# Substitutions in a nanobody designed against YigI

The target was the medium/long-chain acyl-CoA thioesterase YigI from Bacteroidota.

Target sequence: MLDPQISERINASFGRQKLMQFYGATIEHIGKGTITISVPPTDFLLRTSGIFHGGVIAAMADTAGGYAATTLSPEDISFLTIEFKINFLRQAKGEKLIAKATVLKGGATITVVQTDLFTLNNHQETQVATSLITLIKASR

Starting nanobody, numbered sequentially along the chain: QLQLVESGGGLVQAGGSMRLSCAASRNIEYYALGWHRQAPGKQRELVAKIVFDLTLYADSVKGRFTISRDNTKNTVYLQMNSLKVEDTAVYYCAAREGGKPEWYWGQGTQVTVSS

A model of the two together, with the target as the first chain:
């Protein structure tokens, strides 16, 4: 069970992050070692074909990964991405782009997060990307 | 709850100008803010949006309308220039707190552009 204080801290931080605000992103779920965020298919997030731009998909994956790592920290600690790989599996067309991040390993220094990305159509999710994100705790 | 109150609408001749205001009941710094409009028999459509210092406009109003905000007065504005008859609609102020799914809407203000 995630401490409500950690959840409130993450919601506040996410709501003030300019990039995610500009995207119109929302948090769908926060749990211990996990976060789900989403964005609507607003025109500027899409290629002319109506498919979510790959850079948007990558930004969602990275952002979700950082916040998933943050759920494991009782203190307000920043995480910095030091390595990030994403594989685009299918064209991302749908009513919503969803990033589901899960911490695979939360070590003393290194945290590894998997973020899978889906588009939603008629209540059905289709996986469109998968990513592996390595983060380091920032000194503060 | 965030409350939004529009003002400034009315009757104007084509080619004229009008400024709409939307007063918010609390600080709006971390809200996405926008103006939407609904013409008779049509669906509500986005006119302009402002998020921090970034703005987005519908193609039909680019170069004629300007959205702005004053966080110290908790107010968002829509300056409408070179008005056309097709701009006739009820204009709604809308706001969404960052990271939250809920949109708050004002009651709307009528803008009527006569030829």
């Amino acid at each position: 069970m995630l401490d409500p204080q950690i959840s409130e801290r993450i919601n506040a931080s996410f709501g003030r992050q300019k990039l995610m605000q500009f995207y119109g992103a929302t948090i769908e779920h926060i749990g211990k070692g996990t976060i789900t965020i989403s964005v609507p298919p607003t025109d500027f997030l899409l290629r002319t074909s109506g498919i979510f731009h790959g850079g948007v998909i990558a930004a969602m994956a990275d952002t979700a990964g950082g916040y998933a790592a943050t759920t494991l920290s009782p203190e307000d600690i920043s995480f910095l991405t030091i390595e990030f790989k994403i594989n685009f599996l299918r064209q991302a067309k749908g009513e919503k782009l969803i990033a589901k991040a899960t911490v695979l390993k939360g070590g003393a220094t290194i945290t590894v997060v998997q973020t899978d990305l889906f588009t939603l159509n008629n209540h059905q999710e289709t996986q469109v990307a998968t990513s592996l994100i390595t983060l380091i705790k920032a000194s503060r | 709850q965030l409350q939004l109150v529009e003002s400034g609408g009315g009757l104007v001749q084509a080619g004229g100008s009008m400024r709409l205001s939307c007063a918010a009941s609390r600080n709006i710094e971390y809200y996405a803010l926008g103006w939407h409009r609904q013409a008779p028999g049509k669906q509500r459509e986005l006119v302009a949006k402002i998020v921090f210092d970034l703005t987005l406009y519908a193609d039909s109003v680019k170069g004629r309308f300007t959205i702005s905000r004053d966080n110290t007065k908790n107010t968002v504005y829509l300056q409408m220039n070179s008005l056309k008859v097709e701009d006739t609609a009820v204009y709604y102020c809308a706001a969404r707190e960052g990271g939250k799914p809920e949109w708050y809407w004002g009651q709307g203000t009528q803008v009527t552009v006569s030829s």

All structures and outcomes here were computed, and none was measured in an assay.

1. Tyr30Phe + Gly98Glu + Pro101Leu was predicted to be affinity-reducing. In the starting nanobody, Tyr30 in CDR1 lay against target Arg16 and hydrogen-bonded through its backbone to target Gln21. In CDR3, Gly98 grazed target Gly15 and Gln21, while Pro101 rested on target Thr26. The variant had no reliable pose, and no single substitution could be blamed.

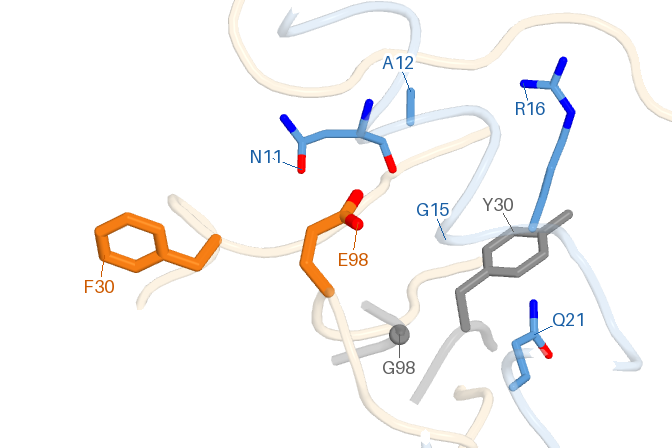
Gly98Glu and Tyr30Phe are shown near target Gly15, Arg16 and Gln21, with old side chains gray, new ones orange and target residues blue. Dashes in these pictures mark polar contacts in a single prediction; the description keeps to bonds found in a majority of the models.

2. Due to Tyr30Leu + Gly98Gln + Gly99Thr, the modelled interaction was undermined. Gly99 in CDR3 had formed a backbone-to-backbone hydrogen bond with target Ile27. Glycine permits conformations that other residues resist, so replacing two in a row may have strained the loop, although the new contacts were too uncertain to confirm this.

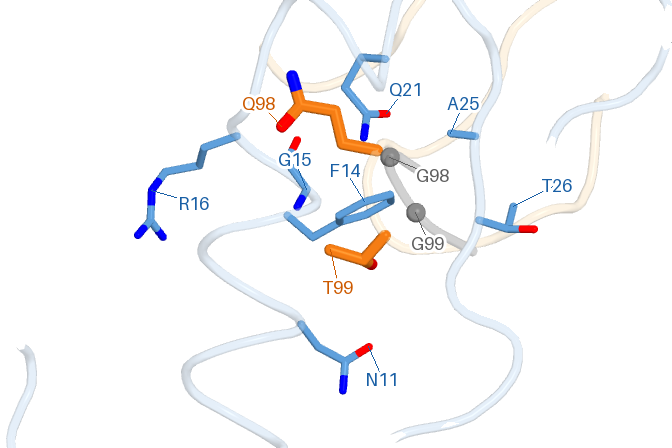
Gly99Thr and Gly98Gln are shown near target Phe14, Gly15, Gln21 and Ala25.

3. Tyr31Trp + Glu97Gln + Pro101Lys, compared with the parent sequence, was predicted to reduce affinity. Tyr31 in CDR1 had only brushed target Gln21, and Glu97 in CDR3 had no stable partner. Pro101 had the only substantial contact, with target Thr26, which made its replacement a suspect, but the variant could not be placed reliably.

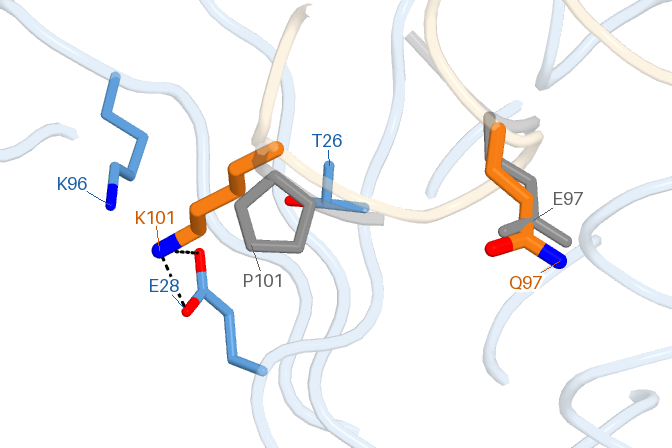
Pro101Lys and Glu97Gln are shown with the target's Thr26, Glu28 and Lys96.

4. The predicted consequence of Tyr30Glu + Lys49Leu + Phe52Gln for complex formation was a loss. In CDR2, Phe52 had leaned on target Lys18 and Gln21, whereas Lys49 had made no lasting contact. The variant shed two aromatic rings and became more negative, and without a dependable pose these effects could not be separated.

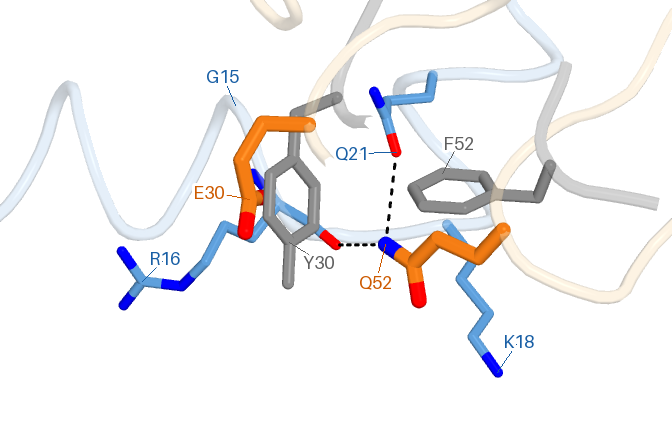
Phe52Gln and Tyr30Glu are shown beside target Gly15, Arg16, Lys18 and Gln21.

5. With Gly99Trp in place, predicted binding fell. This single substitution put the largest side chain where the nanobody's backbone had bonded to that of target Ile27. No convincing complex emerged, plausibly because such a close approach left no room for an indole ring.

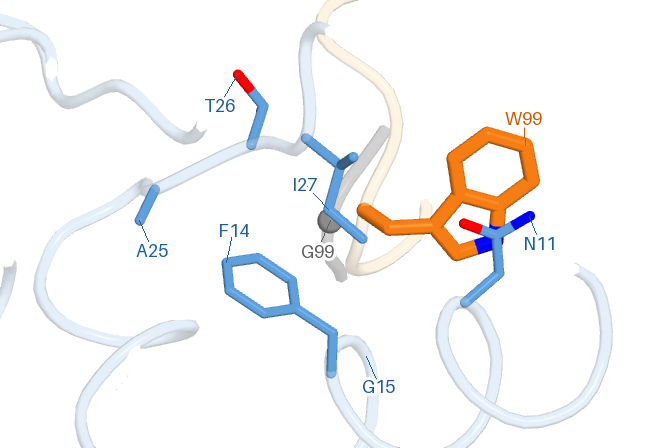
Gly99Trp is shown among target Phe14, Ala25, Thr26 and Ile27.

6. When Val51Met + Phe52Gln + Lys100His was introduced, the modelled complex was weaker. Val51 in CDR2 had nestled against Gln21 and Phe22 in a helical part of the target, while Lys100 in CDR3 had skimmed target Thr26. The longer methionine may have fitted poorly, though the variant's placement was unresolved.

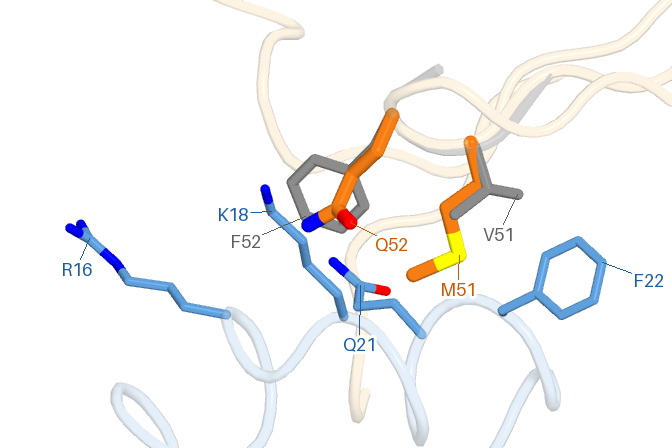
Phe52Gln and Val51Met are overlaid on the parent's pose near target Lys18, Gln21 and Phe22.

7. Phe52Gln + Glu97His + Gly98Thr was computed to be affinity-reducing. It removed the ring lying on target Lys18 and Gln21 and altered two CDR3 residues with little or no target contact. A branched threonine could have restricted the loop at position 98, but there was no trustworthy pose to inspect.

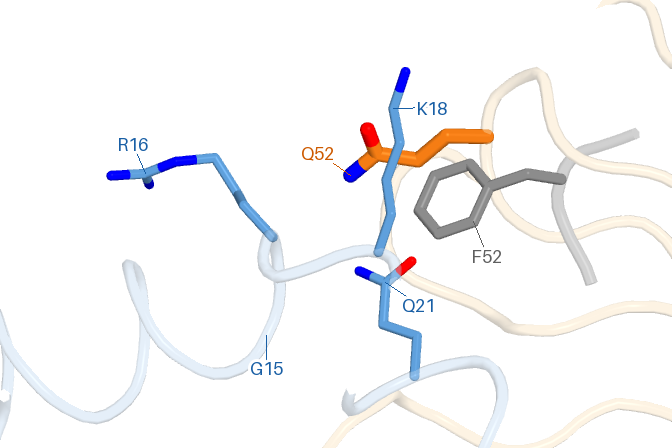
Phe52Gln is shown with target Gly15, Arg16, Lys18 and Gln21.

8. Due to Phe52Trp + Arg96Leu, the predicted interaction was undermined, and the starting design remained the parent sequence. Tryptophan enlarged the ring beside target Lys18 and Gln21, and leucine removed the charge from a CDR3 residue that had rested on target Gly24. Either could have mattered, and the new contacts were uncertain.

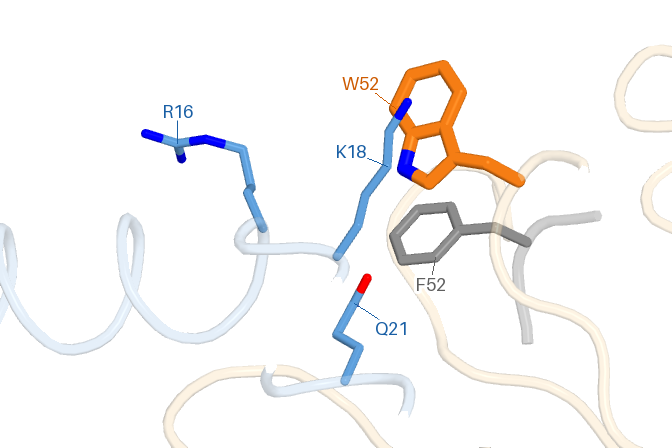
Phe52Trp is shown beside target Arg16, Lys18 and Gln21.

9. Phe52Gln alone, compared with the parent sequence, was predicted to enhance affinity, and it was carried forward. Gln52 stayed against target Lys18 and added a hydrogen bond to the backbone of target Arg16, which a phenyl ring cannot offer. Elsewhere in CDR2, Lys49 gained a hydrogen bond to the backbone of target Phe22, Asp53 formed a salt bridge with target Lys18, and Leu54 settled against that same lysine. The smaller, polar amide apparently let the loop seat better. The losses in variants 4, 6 and 7 therefore probably arose from the accompanying substitutions.

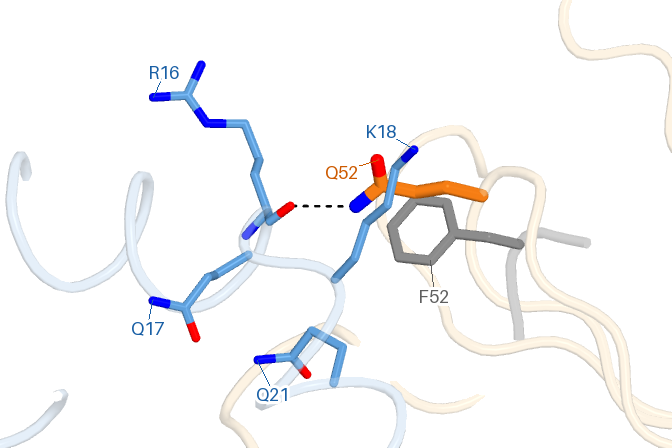
Phe52Gln is shown with target Arg16, Gln17, Lys18 and Gln21.

10. For Leu54Asp + Thr55Ser + Arg96Lys, the computed effect on complex formation was a gain, and all three entered the parent sequence. Asp54 kept leucine's contacts with target Lys18 and Phe22 and added a salt bridge to the lysine. Ser55, like threonine, hardly reached target Phe22. Lys96 preserved arginine's contact with target Gly24 and its hydrogen bond to the backbone of target Ala25, but traded a bond to target Gln21 for one to target Thr26. Val51 also reached target Lys18, and Gly99 gained a backbone-to-backbone bond with target Ala25. The new charge pair plausibly helped, although no substitution was tested alone.

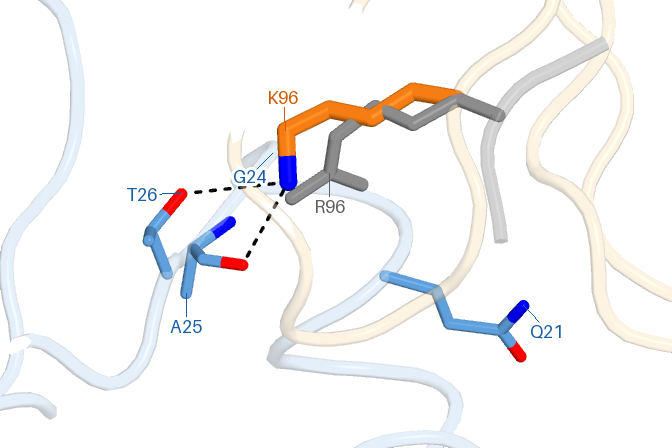
Arg96Lys is shown with target Gln21, Gly24, Ala25 and Thr26.

11. With Tyr30Gln + Trp103Val in place, predicted binding rose, and both were kept. Gln30 gave up tyrosine's contact with target Arg16 and the backbone hydrogen bond to target Gln21, which it now only brushed. Position 103 in CDR3 had no stable target contact before or after. The contacts at these two positions did not explain the gain. However, Lys49 acquired a hydrogen bond to the backbone of target Gln21, suggesting an indirect adjustment in how the nanobody sat.

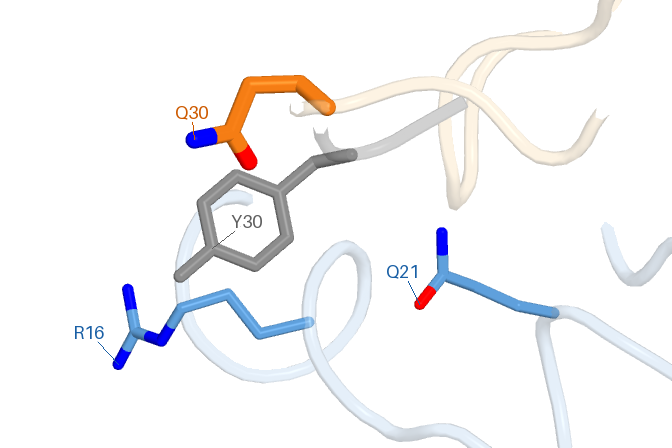
Tyr30Gln is shown beside target Arg16 and Gln21.

12. When Lys49His + Gly98Thr + Pro101Leu was introduced, the predicted complex was far weaker. Lys49 had touched target Phe22 and bonded to the backbones of target Gln21 and Phe22. Histidine is shorter and mostly uncharged, so it probably could not do the same. The variant lacked a credible pose, however, and the CDR3 changes, including removal of the proline on target Thr26, could also have contributed.

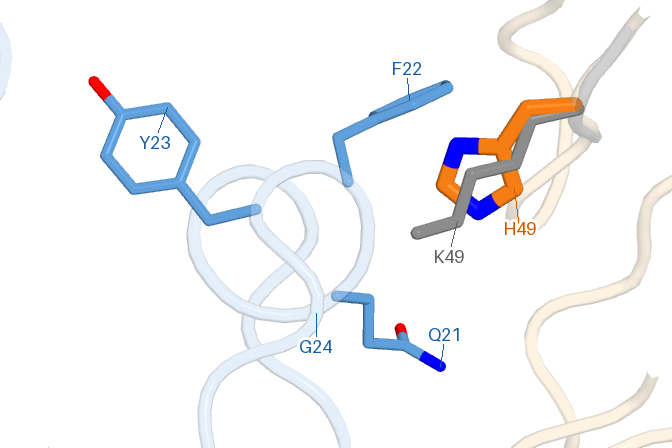
Lys49His is overlaid on the parent's pose near target Gln21, Phe22, Tyr23 and Gly24.

13. Ala32Asn + Gly98Ser was predicted to be strongly affinity-reducing. Ala32 in CDR1 had just reached target Gln21, and Gly98 had grazed target Gly15 and Gln21. Such light contacts did not account for so large a loss, and no reliable pose was found. Small size may itself have mattered, by leaving clearance or preserving loop shape.

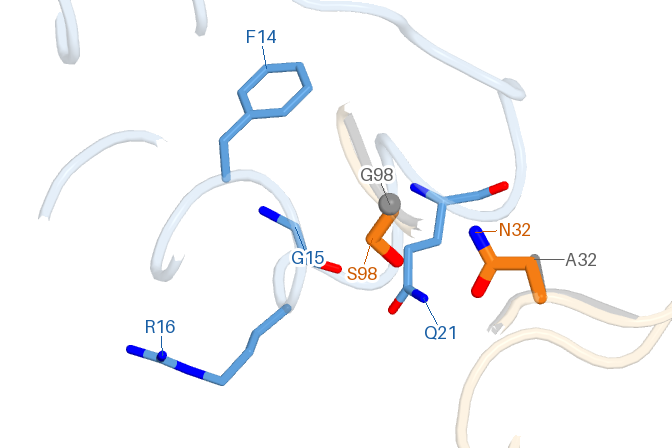
Gly98Ser and Ala32Asn are overlaid on the parent's pose near target Gly15, Arg16 and Gln21.

14. Due to Lys96Arg + Gly99Thr + Lys100His, the modelled interaction was severely undermined. Arg96 still engaged target Gly24, Ala25 and Thr26, and His100 lost only glancing contacts. Thr99, however, lost both backbone bonds to target Ala25 and Ile27 and lay instead against target Phe14, Gly15, Met20 and Gln21. Pro101 left target Thr26, and Gln52 exchanged its bonds to target Arg16 and Gln21 for one to target Lys18. Together with variant 5, this suggested that a side chain at position 99 disrupted the backbone pairing.

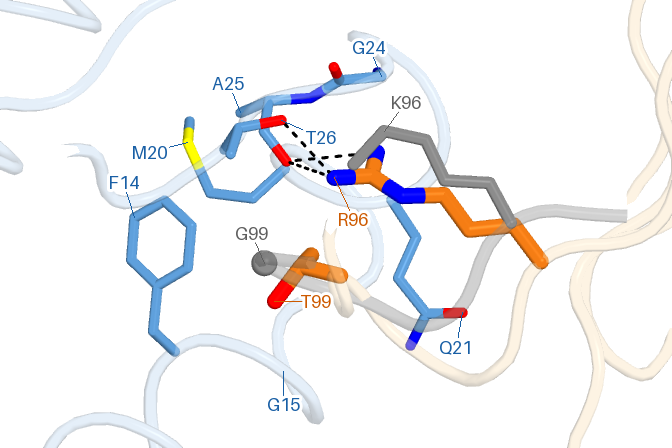
Gly99Thr and Lys96Arg are shown among target Phe14, Gln21, Gly24, Ala25 and Thr26.

15. Asp54Phe + Lys96Tyr, compared with the parent sequence, was predicted to reduce affinity sharply. Phenylalanine could not keep Asp54's salt bridge to target Lys18, and tyrosine lacked the flexible amine suited to bonding with target Ala25 and Thr26. Both sites may have preferred charge to aromatic bulk, but the variant could not be positioned with confidence.

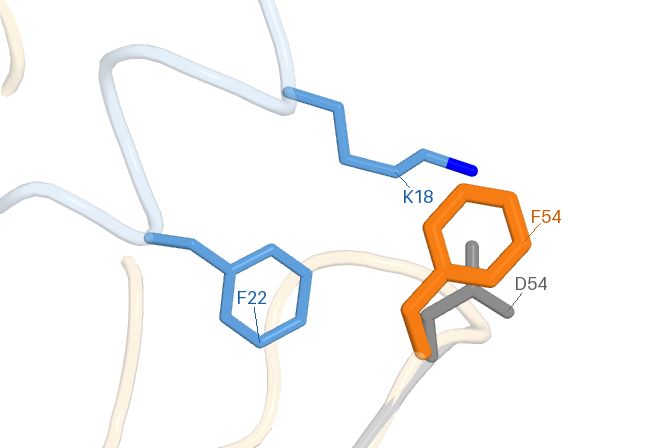
Asp54Phe is overlaid on the parent's pose beside target Lys18 and Phe22.

16. The predicted consequence of Lys49Arg + Val51Ile + Ser55Ala was a large loss in complex formation. Arg49 kept the charge but none of lysine's contacts. Ile51 held target Gln21 and Phe22 but lost target Lys18, and Ala55 no longer brushed target Phe22. The nanobody's Leu56 also came away from target Phe22 and Phe44, and its Lys96 from target Gly24. The CDR2 fit was apparently too close for this set of conservative changes.

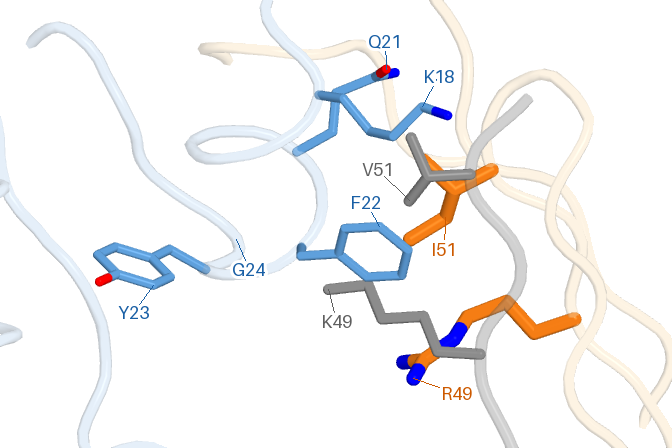
Val51Ile and Lys49Arg are shown near target Lys18, Gln21 and Phe22.

17. With Gln52Tyr + Lys100Arg in place, predicted binding fell. Tyr52 still lay against target Lys18 but lost glutamine's hydrogen bonds to target Gln21 and the backbone of target Arg16. Arg100, like lysine, only skimmed target Asn11 and Thr26. The return to an aromatic ring was thus the likelier cause, consistent with variant 9.

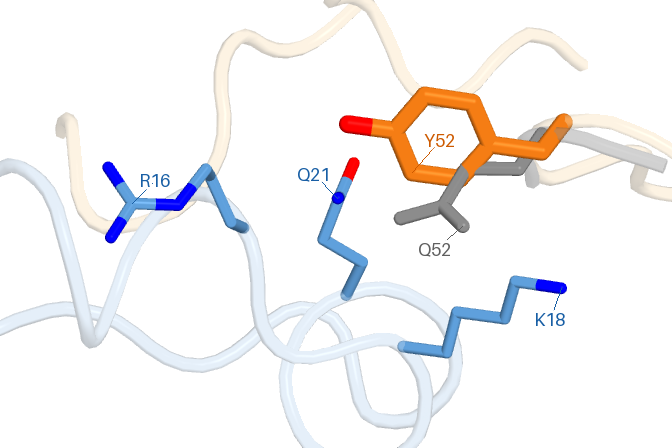
Gln52Tyr is shown beside target Arg16, Lys18 and Gln21.

The best design overall was variant 11, which carried Tyr30Gln + Phe52Gln + Leu54Asp + Thr55Ser + Arg96Lys + Trp103Val. It was predicted to bind far better than the start, with moderate confidence in its modelled interface.

Final sequence: QLQLVESGGGLVQAGGSMRLSCAASRNIEQYALGWHRQAPGKQRELVAKIVQDDSLYADSVKGRFTISRDNTKNTVYLQMNSLKVEDTAVYYCAAKEGGKPEVYWGQGTQVTVSS

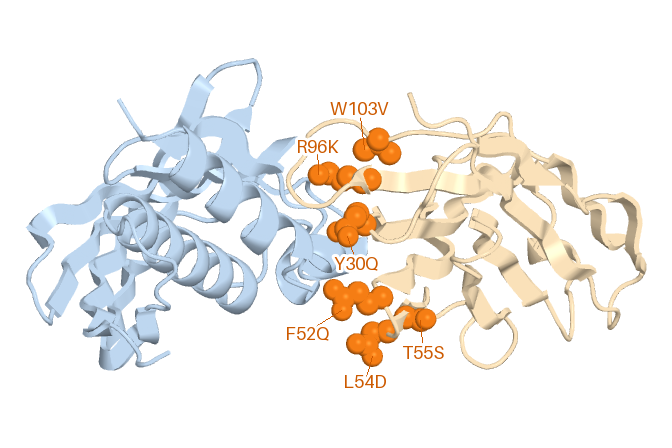
The final complex is shown with the target pale blue, the nanobody pale orange and side chains that differ from the start as orange spheres.

The predictions favored an interface carried by CDR2 and CDR3, with many hydrogen bonds to the target's backbone. In CDR2, they favored a slender, charged donor in Lys49 for the backbones of target Gln21 and Phe22, an amide in Gln52 for target Arg16 and Gln21, and a carboxylate in Asp54 for target Lys18. Compact Val51 and hydrophobic Leu56 supplied nonpolar contact around target Phe22. In CDR3, Lys96 engaged target Gly24 through Thr26, Gly99 paired with the backbones of target Ala25 and Ile27, and Pro101 rested on target Thr26.

The predictions disfavored aromatic rings at nanobody position 52 and added bulk at 99, the only positions changed singly. More tentatively, since the evidence came from combinations, they argued against replacing the nanobody's Lys49, Gly98 or Pro101, enlarging its Ala32 or Val51, or placing aromatics at 54 and 96.